# Mutations in a minibinder designed against bacterial 7,8-dihydroneopterin aldolase

Target, 7,8-dihydroneopterin aldolase: MLVKILIENLQLFGHHGVHEHERARGQFFAVDAELEFDLPSKDELSETVDYVCVIERIRAVNESSSFSLMETFAQAIAEEILRNFSRVQRVRVRVRKLHPPLPSDITVGAIAAEVIHDRSRLY

Starting binder: MREDIEFVRRLLAGMDAGELDEHRARQSLHYYADLLAEEGRLEGNPVDEAFSAFMRRALNMSPEEQFRALRAAMKEALAELERREAQ

The predicted pose of the binder on its target:
């Protein structure tokens, strides 16, 4: 039986974007992640995915690199999760640019890129 | 420079009238920064400097604090722009 742990609206300040000034200034992103794995056989922390550790790895990706594209940032997060949490069989990662550079007369909630990555596709 | 003053005045008017919340105001400022960069007017521009300073502090603020801080930053930018225009 498969279960999910959901990380919703993880707020990050990151230096990502296609323009140099955009990367230099930084901006706010939000990350949503869905971690799919087998239901633990025992009610123990060692039998699940530790979401605190997952959040720390997401923050590390954000801090260690400067991506041009949101989809590349999302892919890097998905790959990092799959590499470091062997229980995770499938991950969905959505990166939202919270304040996309649009004129004030255009209303959007955010612009996002989303990747879905299975462990079988890691190689 | 006059375009920058007009932009900031319009932005502040929209925020004061309740027509621009903090989210849309940030969106517009990111857009304006792109425009300034295309025109070669980004470096040293009071609007971009004030916005960038706000951004460095905003993560640690509540939404209400962020709105007030952004508004204050834009008022400071406007004052600097007006000082330069009077010169």
């Amino acid at each position: 039986m498969l279960v999910k742990i959901l990380i919703e609206n993880l707020q990050l300040f990151g230096h990502h974007g296609v323009h140099e000034h955009e990367r230099a200034r930084g901006q706010f992103f939000a990350v949503d992640a869905e971690l799919e794995f087998d239901l633990p056989s025992k009610d123990e922390l060692s039998e699940t995915v530790d979401y605190v550790c997952v959040i720390e790895r997401i923050r590390a990706v954000n801090e260690s690199s400067s991506f041009s594209l949101m989809e590349t940032f999302a892919q890097a997060i998905a790959e990092e999760i799959l590499r470091n949490f062997s229980r995770v069989q499938r991950v969905r990662v959505r990166v939202r640019k919270l304040h996309p550079p649009l004129p004030s007369d255009i209303t959007v909630g955010a612009i996002a890129a989303e990747v879905i990555h299975d462990r079988s596709r890691l190689y | 420079m006059r375009e920058d003053i007009e932009f900031v005045r319009r932005l502040l008017a929209g925020m004061d009238a309740g027509e621009l919340d903090e989210h849309r105001a940030r969106q517009s400022l990111h857009y304006y920064a792109d425009l300034l960069a295309e025109e070669g007017r980004l470096e040293g521009n009071p609007v971009d400097e004030a916005f960038s300073a706000f951004m460095r502090r905003a993560l640690n603020m509540s939404p209400e604090e962020q709105f007030r801080a952004l508004r204050a930053a834009m008022k400071e930018a406007l004052a600097e722009l007006e000082r330069r225009e009077a010169q």

All structures and binding outcomes here are computed predictions, with no experimental measurements behind them.

## Helix 2 beside target H99

In trial 1, incorporating R26→I was predicted to boost affinity over the starting design. On binder helix 2, R26 had packed against target F28 and H99 and hydrogen-bonded to H99. Isoleucine kept only the H99 packing, suggesting that a nonpolar contact sufficed here. Binder Q27 gained a bond to the target backbone and binder L59 reached target L12, while binder H23 lost bonds to target L98 and H99. This variant became the reference, the best design so far and the basis for further mutations.

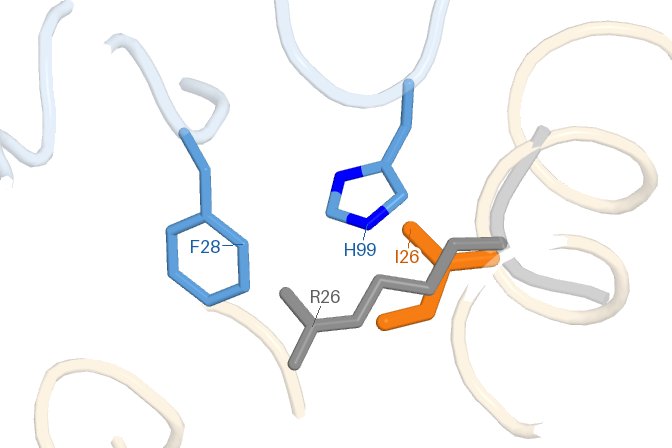
R26→I beside target F28 and H99, with the old side chain gray, the new one orange and target residues blue. These views use one predicted model apiece and draw its polar contacts as dashes; the description keeps to bonds found in a majority of the models.

With I26→F in place in trial 2, the target was predicted to be engaged about as well as by the reference. The ring reached target F28 as well as H99, and binder H23 recovered its bonds, but packing on target L12, Q27 and S104 was lost, perhaps offsetting these gains. I26 was retained.

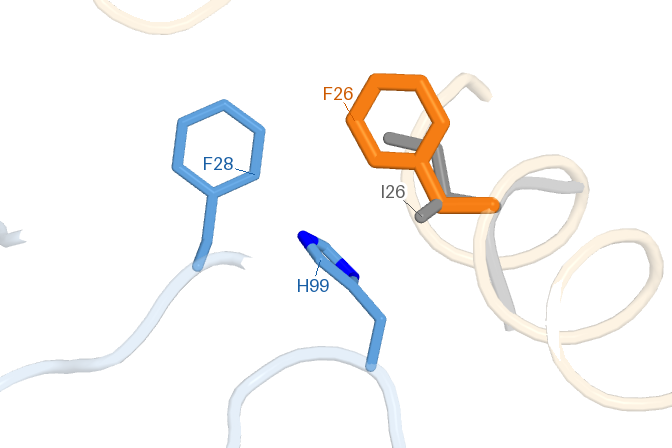
I26→F beside target F28 and H99.

## Helices 2 and 3 against the target's proline-rich loop and R25

With Q27→K, D48→E and A58→R in trial 3, predicted binding weakened sharply. Binder Q27 had hydrogen-bonded to the backbone of target L102, P103 and I106. On helix 3, D48 had formed a salt bridge with target R25, and A58 had touched target F28. The variant could not be placed reliably, leaving the cause unresolved.

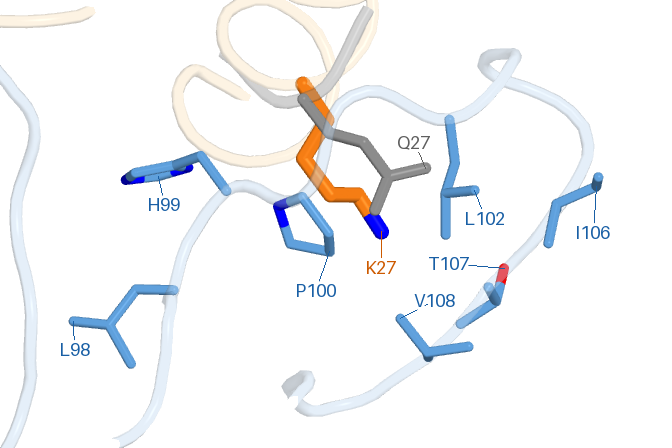
Q27→K near target H99, P100, L102 and I106.

In trial 4, incorporating Y31→W, F51→W and S52→Q was predicted to reduce affinity. Binder W31 covered target P101, L102 and P103 as tyrosine had. However, W51 lost the packing of phenylalanine on target R25, and Q52 touched that arginine without serine's hydrogen bond. A looser hold on R25 may have contributed, and the reference stood.

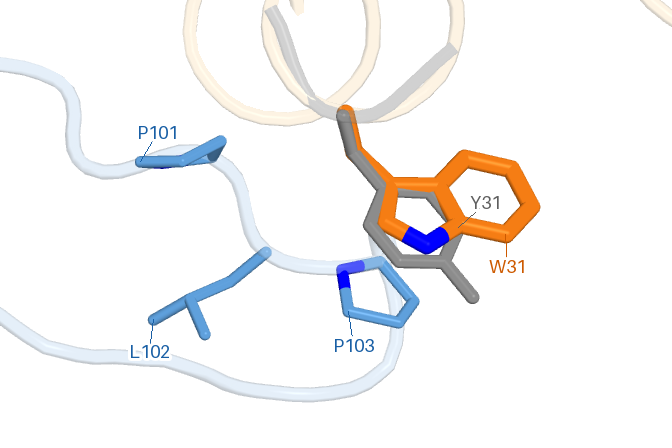
Y31→W against target P101, L102 and P103.

With A33→M, D34→S and R84→E in trial 5, the target was predicted to be engaged better than by the reference. On helix 2, M33 packed against target R25, which alanine had only grazed, while S34 gave up aspartate's hydrogen bond to target H21. Position 84, on helix 4, had no persistent target contact in either form. Binder H23 regained its bonds to target L98 and H99. No single mutation could be credited, and all three were carried forward.

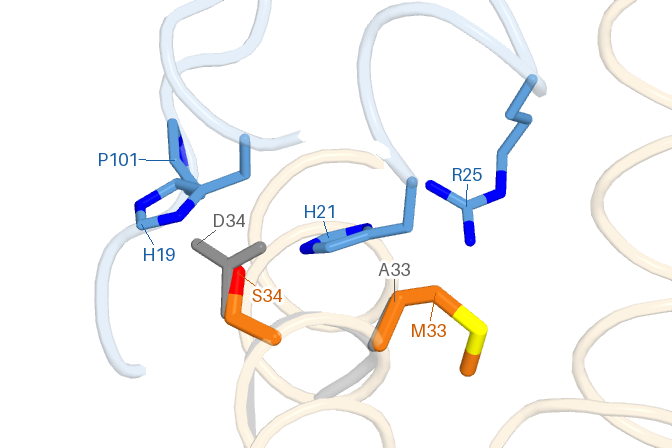
D34→S and A33→M near target H19, H21, R25 and P101.

With R24→E and M33→K in trial 6, computed binding weakened greatly, and no dependable pose emerged. Binder R24 had donated a hydrogen bond to the backbone of target S104, which glutamate cannot do. Lysine replaced the methionine resting on target R25 and may have introduced charge repulsion.

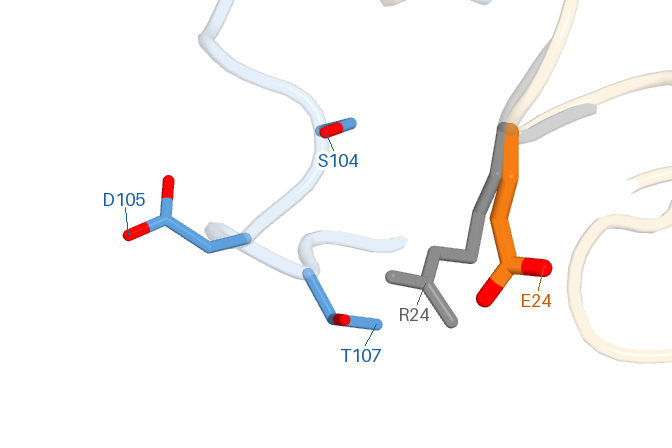
R24→E, laid onto the reference pose, near target S104, D105 and T107.

In trial 7, incorporating R24→V, Q27→N and A37→S was predicted to reduce affinity severely. Binder V24 touched target S104 but could not hydrogen-bond to it. The shorter N27 bonded to target H99 instead of the I106 backbone, and S37 scarcely met target H21, against which alanine had packed. Binder H23 also lost bonds, so the hold on the target loop appeared to have loosened broadly.

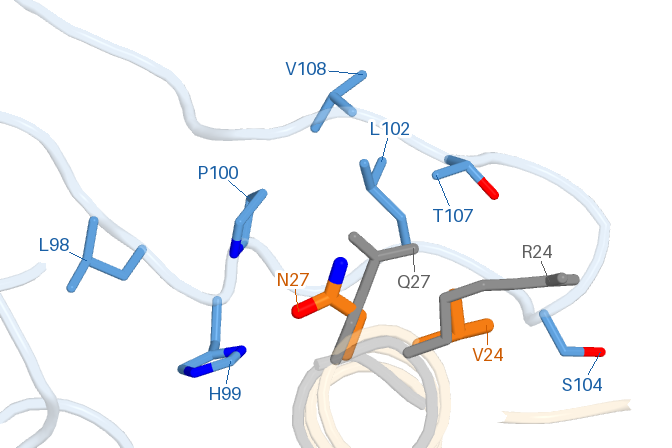
Q27→N and R24→V near target H99, L102, S104 and V108.

## The surfaces around target H21, F13 and P101

With L42→N in trial 8, the target was predicted to be engaged about as well as by the reference. Binder L42, in the loop after helix 2, had packed on target H21, whereas asparagine made no lasting contact. That packing therefore seemed dispensable, although L42 was kept.

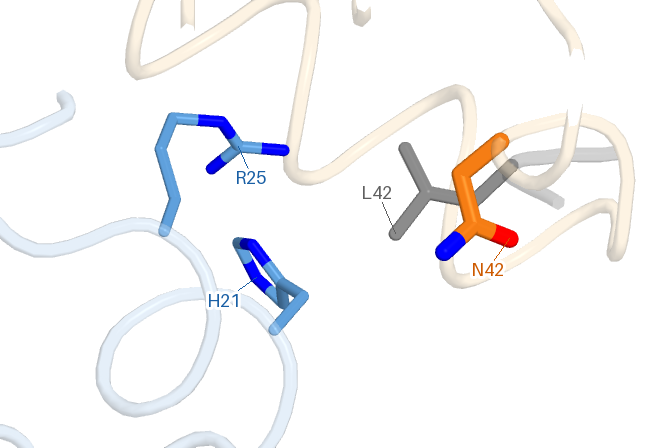
L42→N near target H21 and R25.

With S28→Y and M55→I in trial 9, predicted binding held steady. Binder Y28 packed on target P103 and S104, well beyond serine's slight contact. On helix 3, I55 kept target F13 and F28 and exchanged target Q27 for R25. Binder R56 gained contacts, but binder H23 lost its bond to target V108. The broader contact brought no net benefit, and neither mutation was adopted.

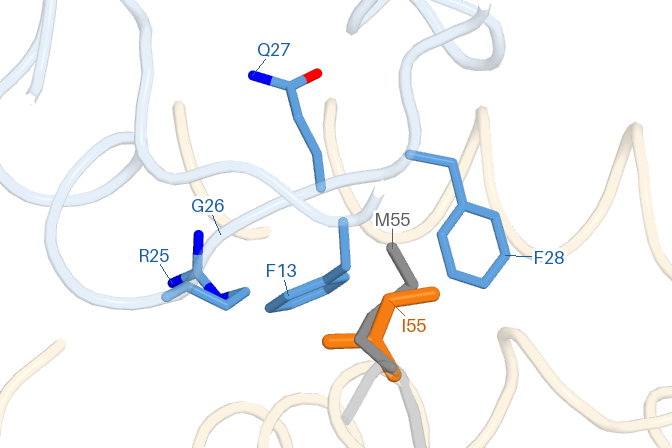
M55→I beside target F13, R25, Q27 and F28.

In trial 10, incorporating L29→G and H30→N was predicted to boost affinity. Binder position 29 had no stable target contact before or after. H30 had packed on target Q27, H99 and P101, while N30 kept P101 and hydrogen-bonded to the H99 backbone, a plausible use for a small amide beside a loop. Binder R56 and L59 gained packing on target F13. Target R25 lost binder M33, F51 and S52 but gained L42. The two effects were not separated, and the pair entered the reference.

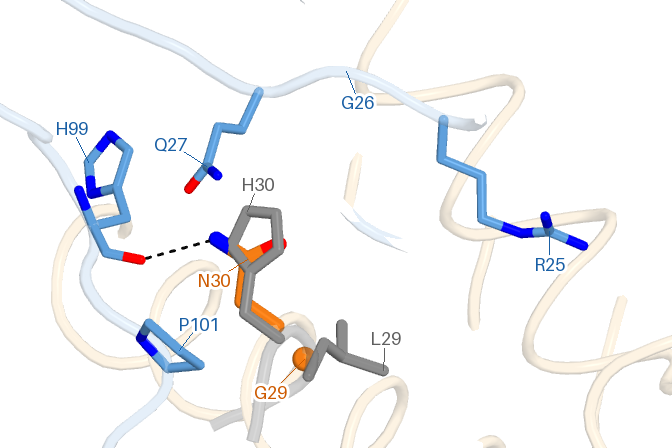
H30→N and L29→G near target Q27, H99 and P101.

With Y31→L and M55→Q in trial 11, the target was predicted to be engaged less well than by the reference. Binder L31 still touched target P101 through P103, though without a ring to lay against the prolines. The polar Q55 touched target F13 in place of methionine's contacts with target Q27 and F28. Either change could have weakened nonpolar packing.

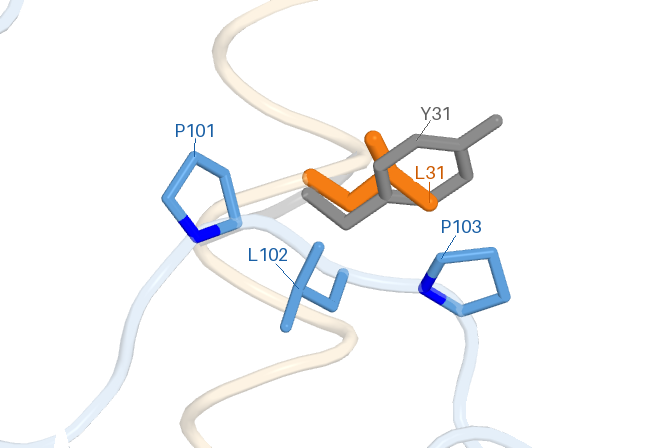
Y31→L against target P101, L102 and P103.

## The target's loop backbone and neighboring aromatic residues

With I26→V, Q27→H and S28→A in trial 12, modelled binding weakened sharply. Binder V26 still packed on target H99, and position 28 remained marginal. H27 bonded to the backbone of target P100 and L102 instead of I106, and binder H23 lost bonds to target L98, H99 and V108. The new bonds apparently did not compensate for the disrupted network.

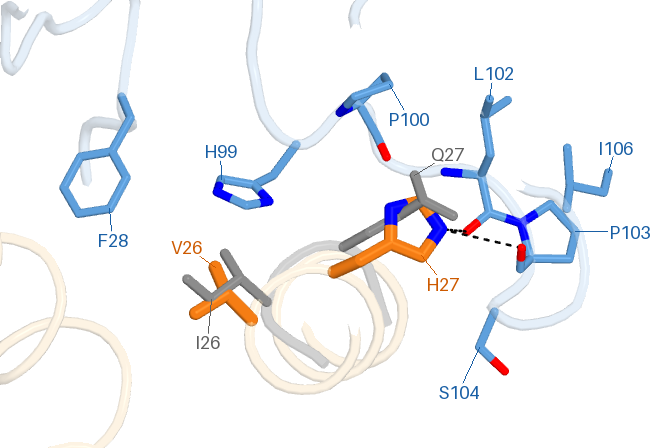
Q27→H and I26→V near target H99, P100, L102 and I106.

In trial 13, incorporating D48→L and L59→A was predicted to reduce affinity. Binder L48 lost the salt bridge to target R25. In the loop after helix 3, L59 had spanned the target strand residues Q11, L12, F13 and F28, but alanine reached only F28. Both charge pairing and hydrophobic coverage were diminished, and either could have mattered.

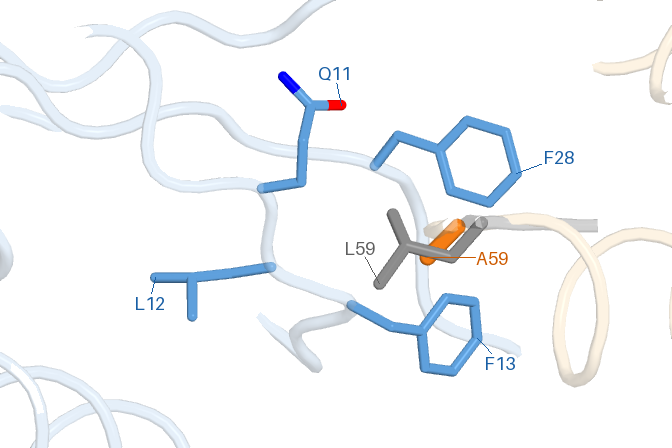
L59→A beside target Q11, L12, F13 and F28.

With Q27→F, Y31→F and A37→L in trial 14, the target was predicted to be engaged far less well than by the reference. No reliable pose was obtained. Binder F27 lacked the amide that had bonded to target I106, F31 removed the hydroxyl from the ring on the prolines, and L37 might have crowded target H21.

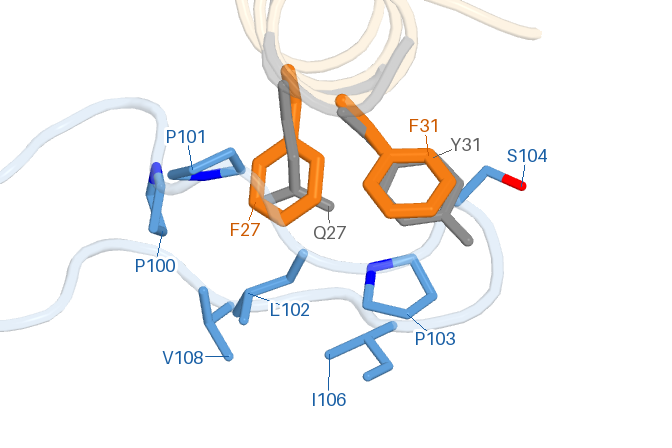
Q27→F and Y31→F near target P101, L102, P103 and I106.

With S34→W and S52→E in trial 15, predicted binding weakened. In the current reference, binder S34 hydrogen-bonded to target H21. Tryptophan replaced that bond with packing on target H19 and H21, and E52 touched target R25 without a salt bridge. Binder L42 and R56 lost their packing, suggesting that the added bulk shifted neighboring contacts.

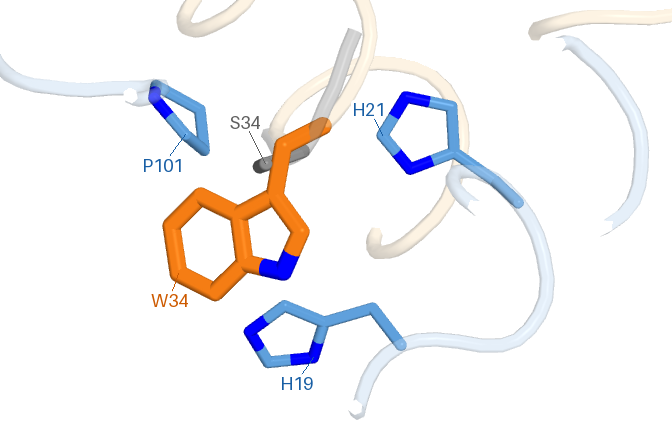
S34→W near target H19, H21 and P101.

In trial 16, incorporating A37→T and M55→V was predicted to reduce affinity greatly. Binder T37 met target E20 instead of H21, and V55 kept target F28 while trading target Q27 for F13. Binder S34 lost its bond to H21, which instead met binder N30 and M33. The fit around H21 had apparently shifted, and a new salt bridge from binder E43 to target R25 did not offset the changes.

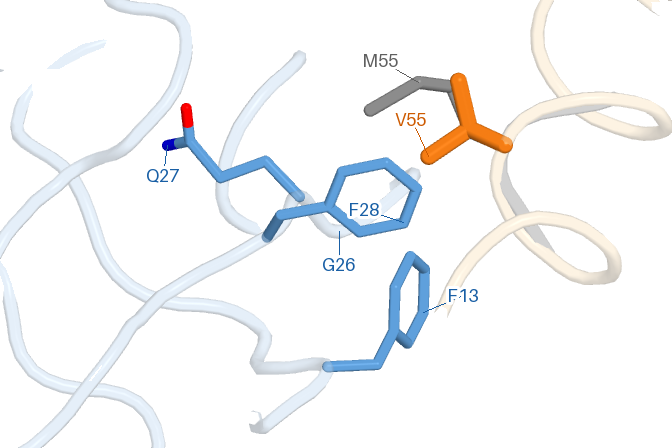
M55→V beside target F13, Q27 and F28.

With Q27→D, Y31→Q and A37→V in trial 17, the target was predicted to be engaged much worse than by the reference. Binder D27, unable to donate a side-chain hydrogen bond, left the target I106 backbone for H99. Q31 left the prolines for target S104, while V37 still packed on target H21. Binder H23 again lost bonds to target L98, H99 and V108, consistent with a disturbed fit along the loop.

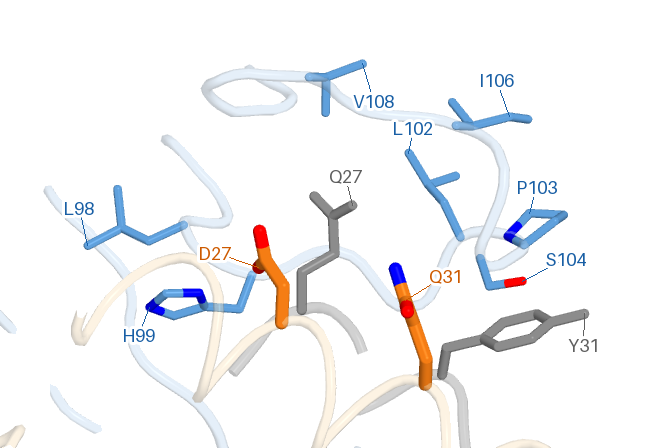
Q27→D and Y31→Q near target H99, P103, S104 and I106.

With Q27→K, S52→D and A58→M in trial 18, computed binding weakened sharply. Binder K27 kept the bond to target I106 and added one to P103, D52 formed a salt bridge with target R25, and M58 packed on target F28. Binder S34, L42 and M55 lost contacts with target H21, R25 and F28, respectively, but the contacts did not readily explain so large a decline.

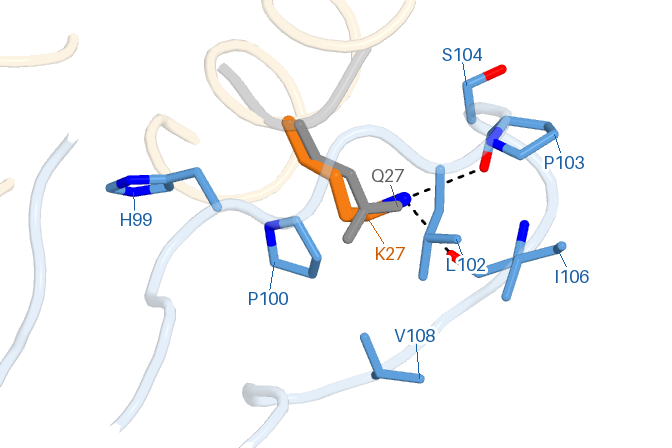
Q27→K near target P100, P103 and I106.

In trial 19, incorporating L20→E, S28→Q and D48→E was predicted to leave affinity about the same. Binder loop position 20 stayed clear of the target, and Q28 packed on target S104. E48 touched target R25 without the salt bridge, suggesting that this bridge was not essential. The reference was retained.

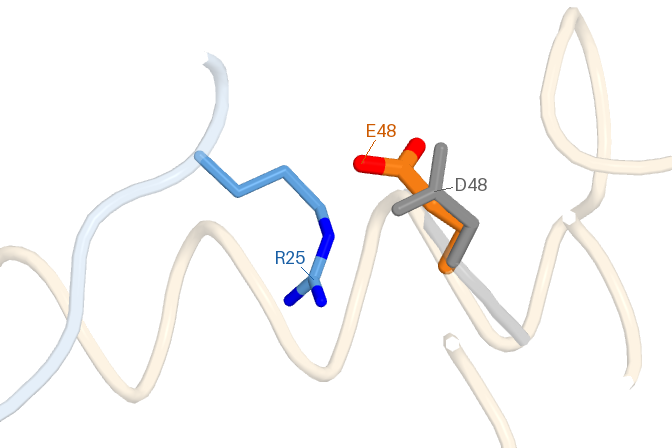
D48→E beside target R25.

## The complete interface

The best design came from trial 10 and carried R26→I, L29→G, H30→N, A33→M, D34→S and R84→E. It was predicted to bind far better than the starting design, with a confidently modelled interface.

Final binder: MREDIEFVRRLLAGMDAGELDEHRAIQSGNYYMSLLAEEGRLEGNPVDEAFSAFMRRALNMSPEEQFRALRAAMKEALAELEREEAQ

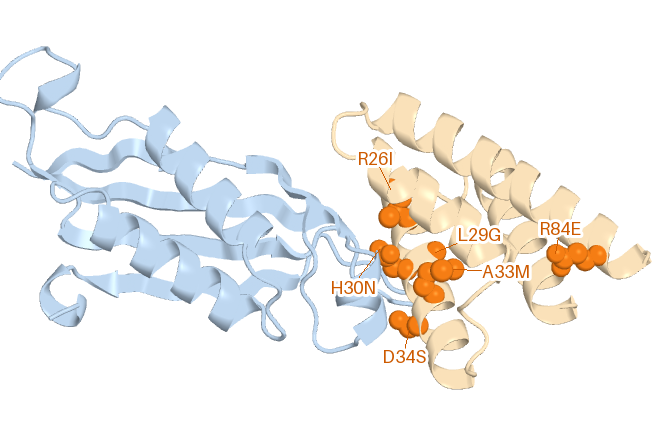
The final complex, with the target pale blue, the binder pale orange and side chains that differ from the start as orange spheres.

The predictions favored a helix that hydrogen-bonded along the target's loop backbone: binder H23 to target L98 and V108, R24 to S104, Q27 to I106 and N30 to H99. Every variant that replaced binder Q27 fared far worse, although each carried other mutations. Nonpolar isoleucine or phenylalanine suited binder position 26 beside target H99, and tyrosine was favored at 31 against the prolines.

Near target H21, the predictions favored small binder residues, S34 and A37. Against the target's strands they favored sizeable hydrophobic side chains, with methionine or perhaps isoleucine at binder position 55 and leucine at 59. Binder D48 and L42 met target R25 but appeared replaceable, and position 28 tolerated larger residues.

Changes to avoid, on evidence from combined mutations, were replacing binder R24 or Q27, removing the ring at 31, enlarging 34 or 37, and putting small or polar residues in place of M55 or L59. Added contacts alone did not ensure better predicted binding.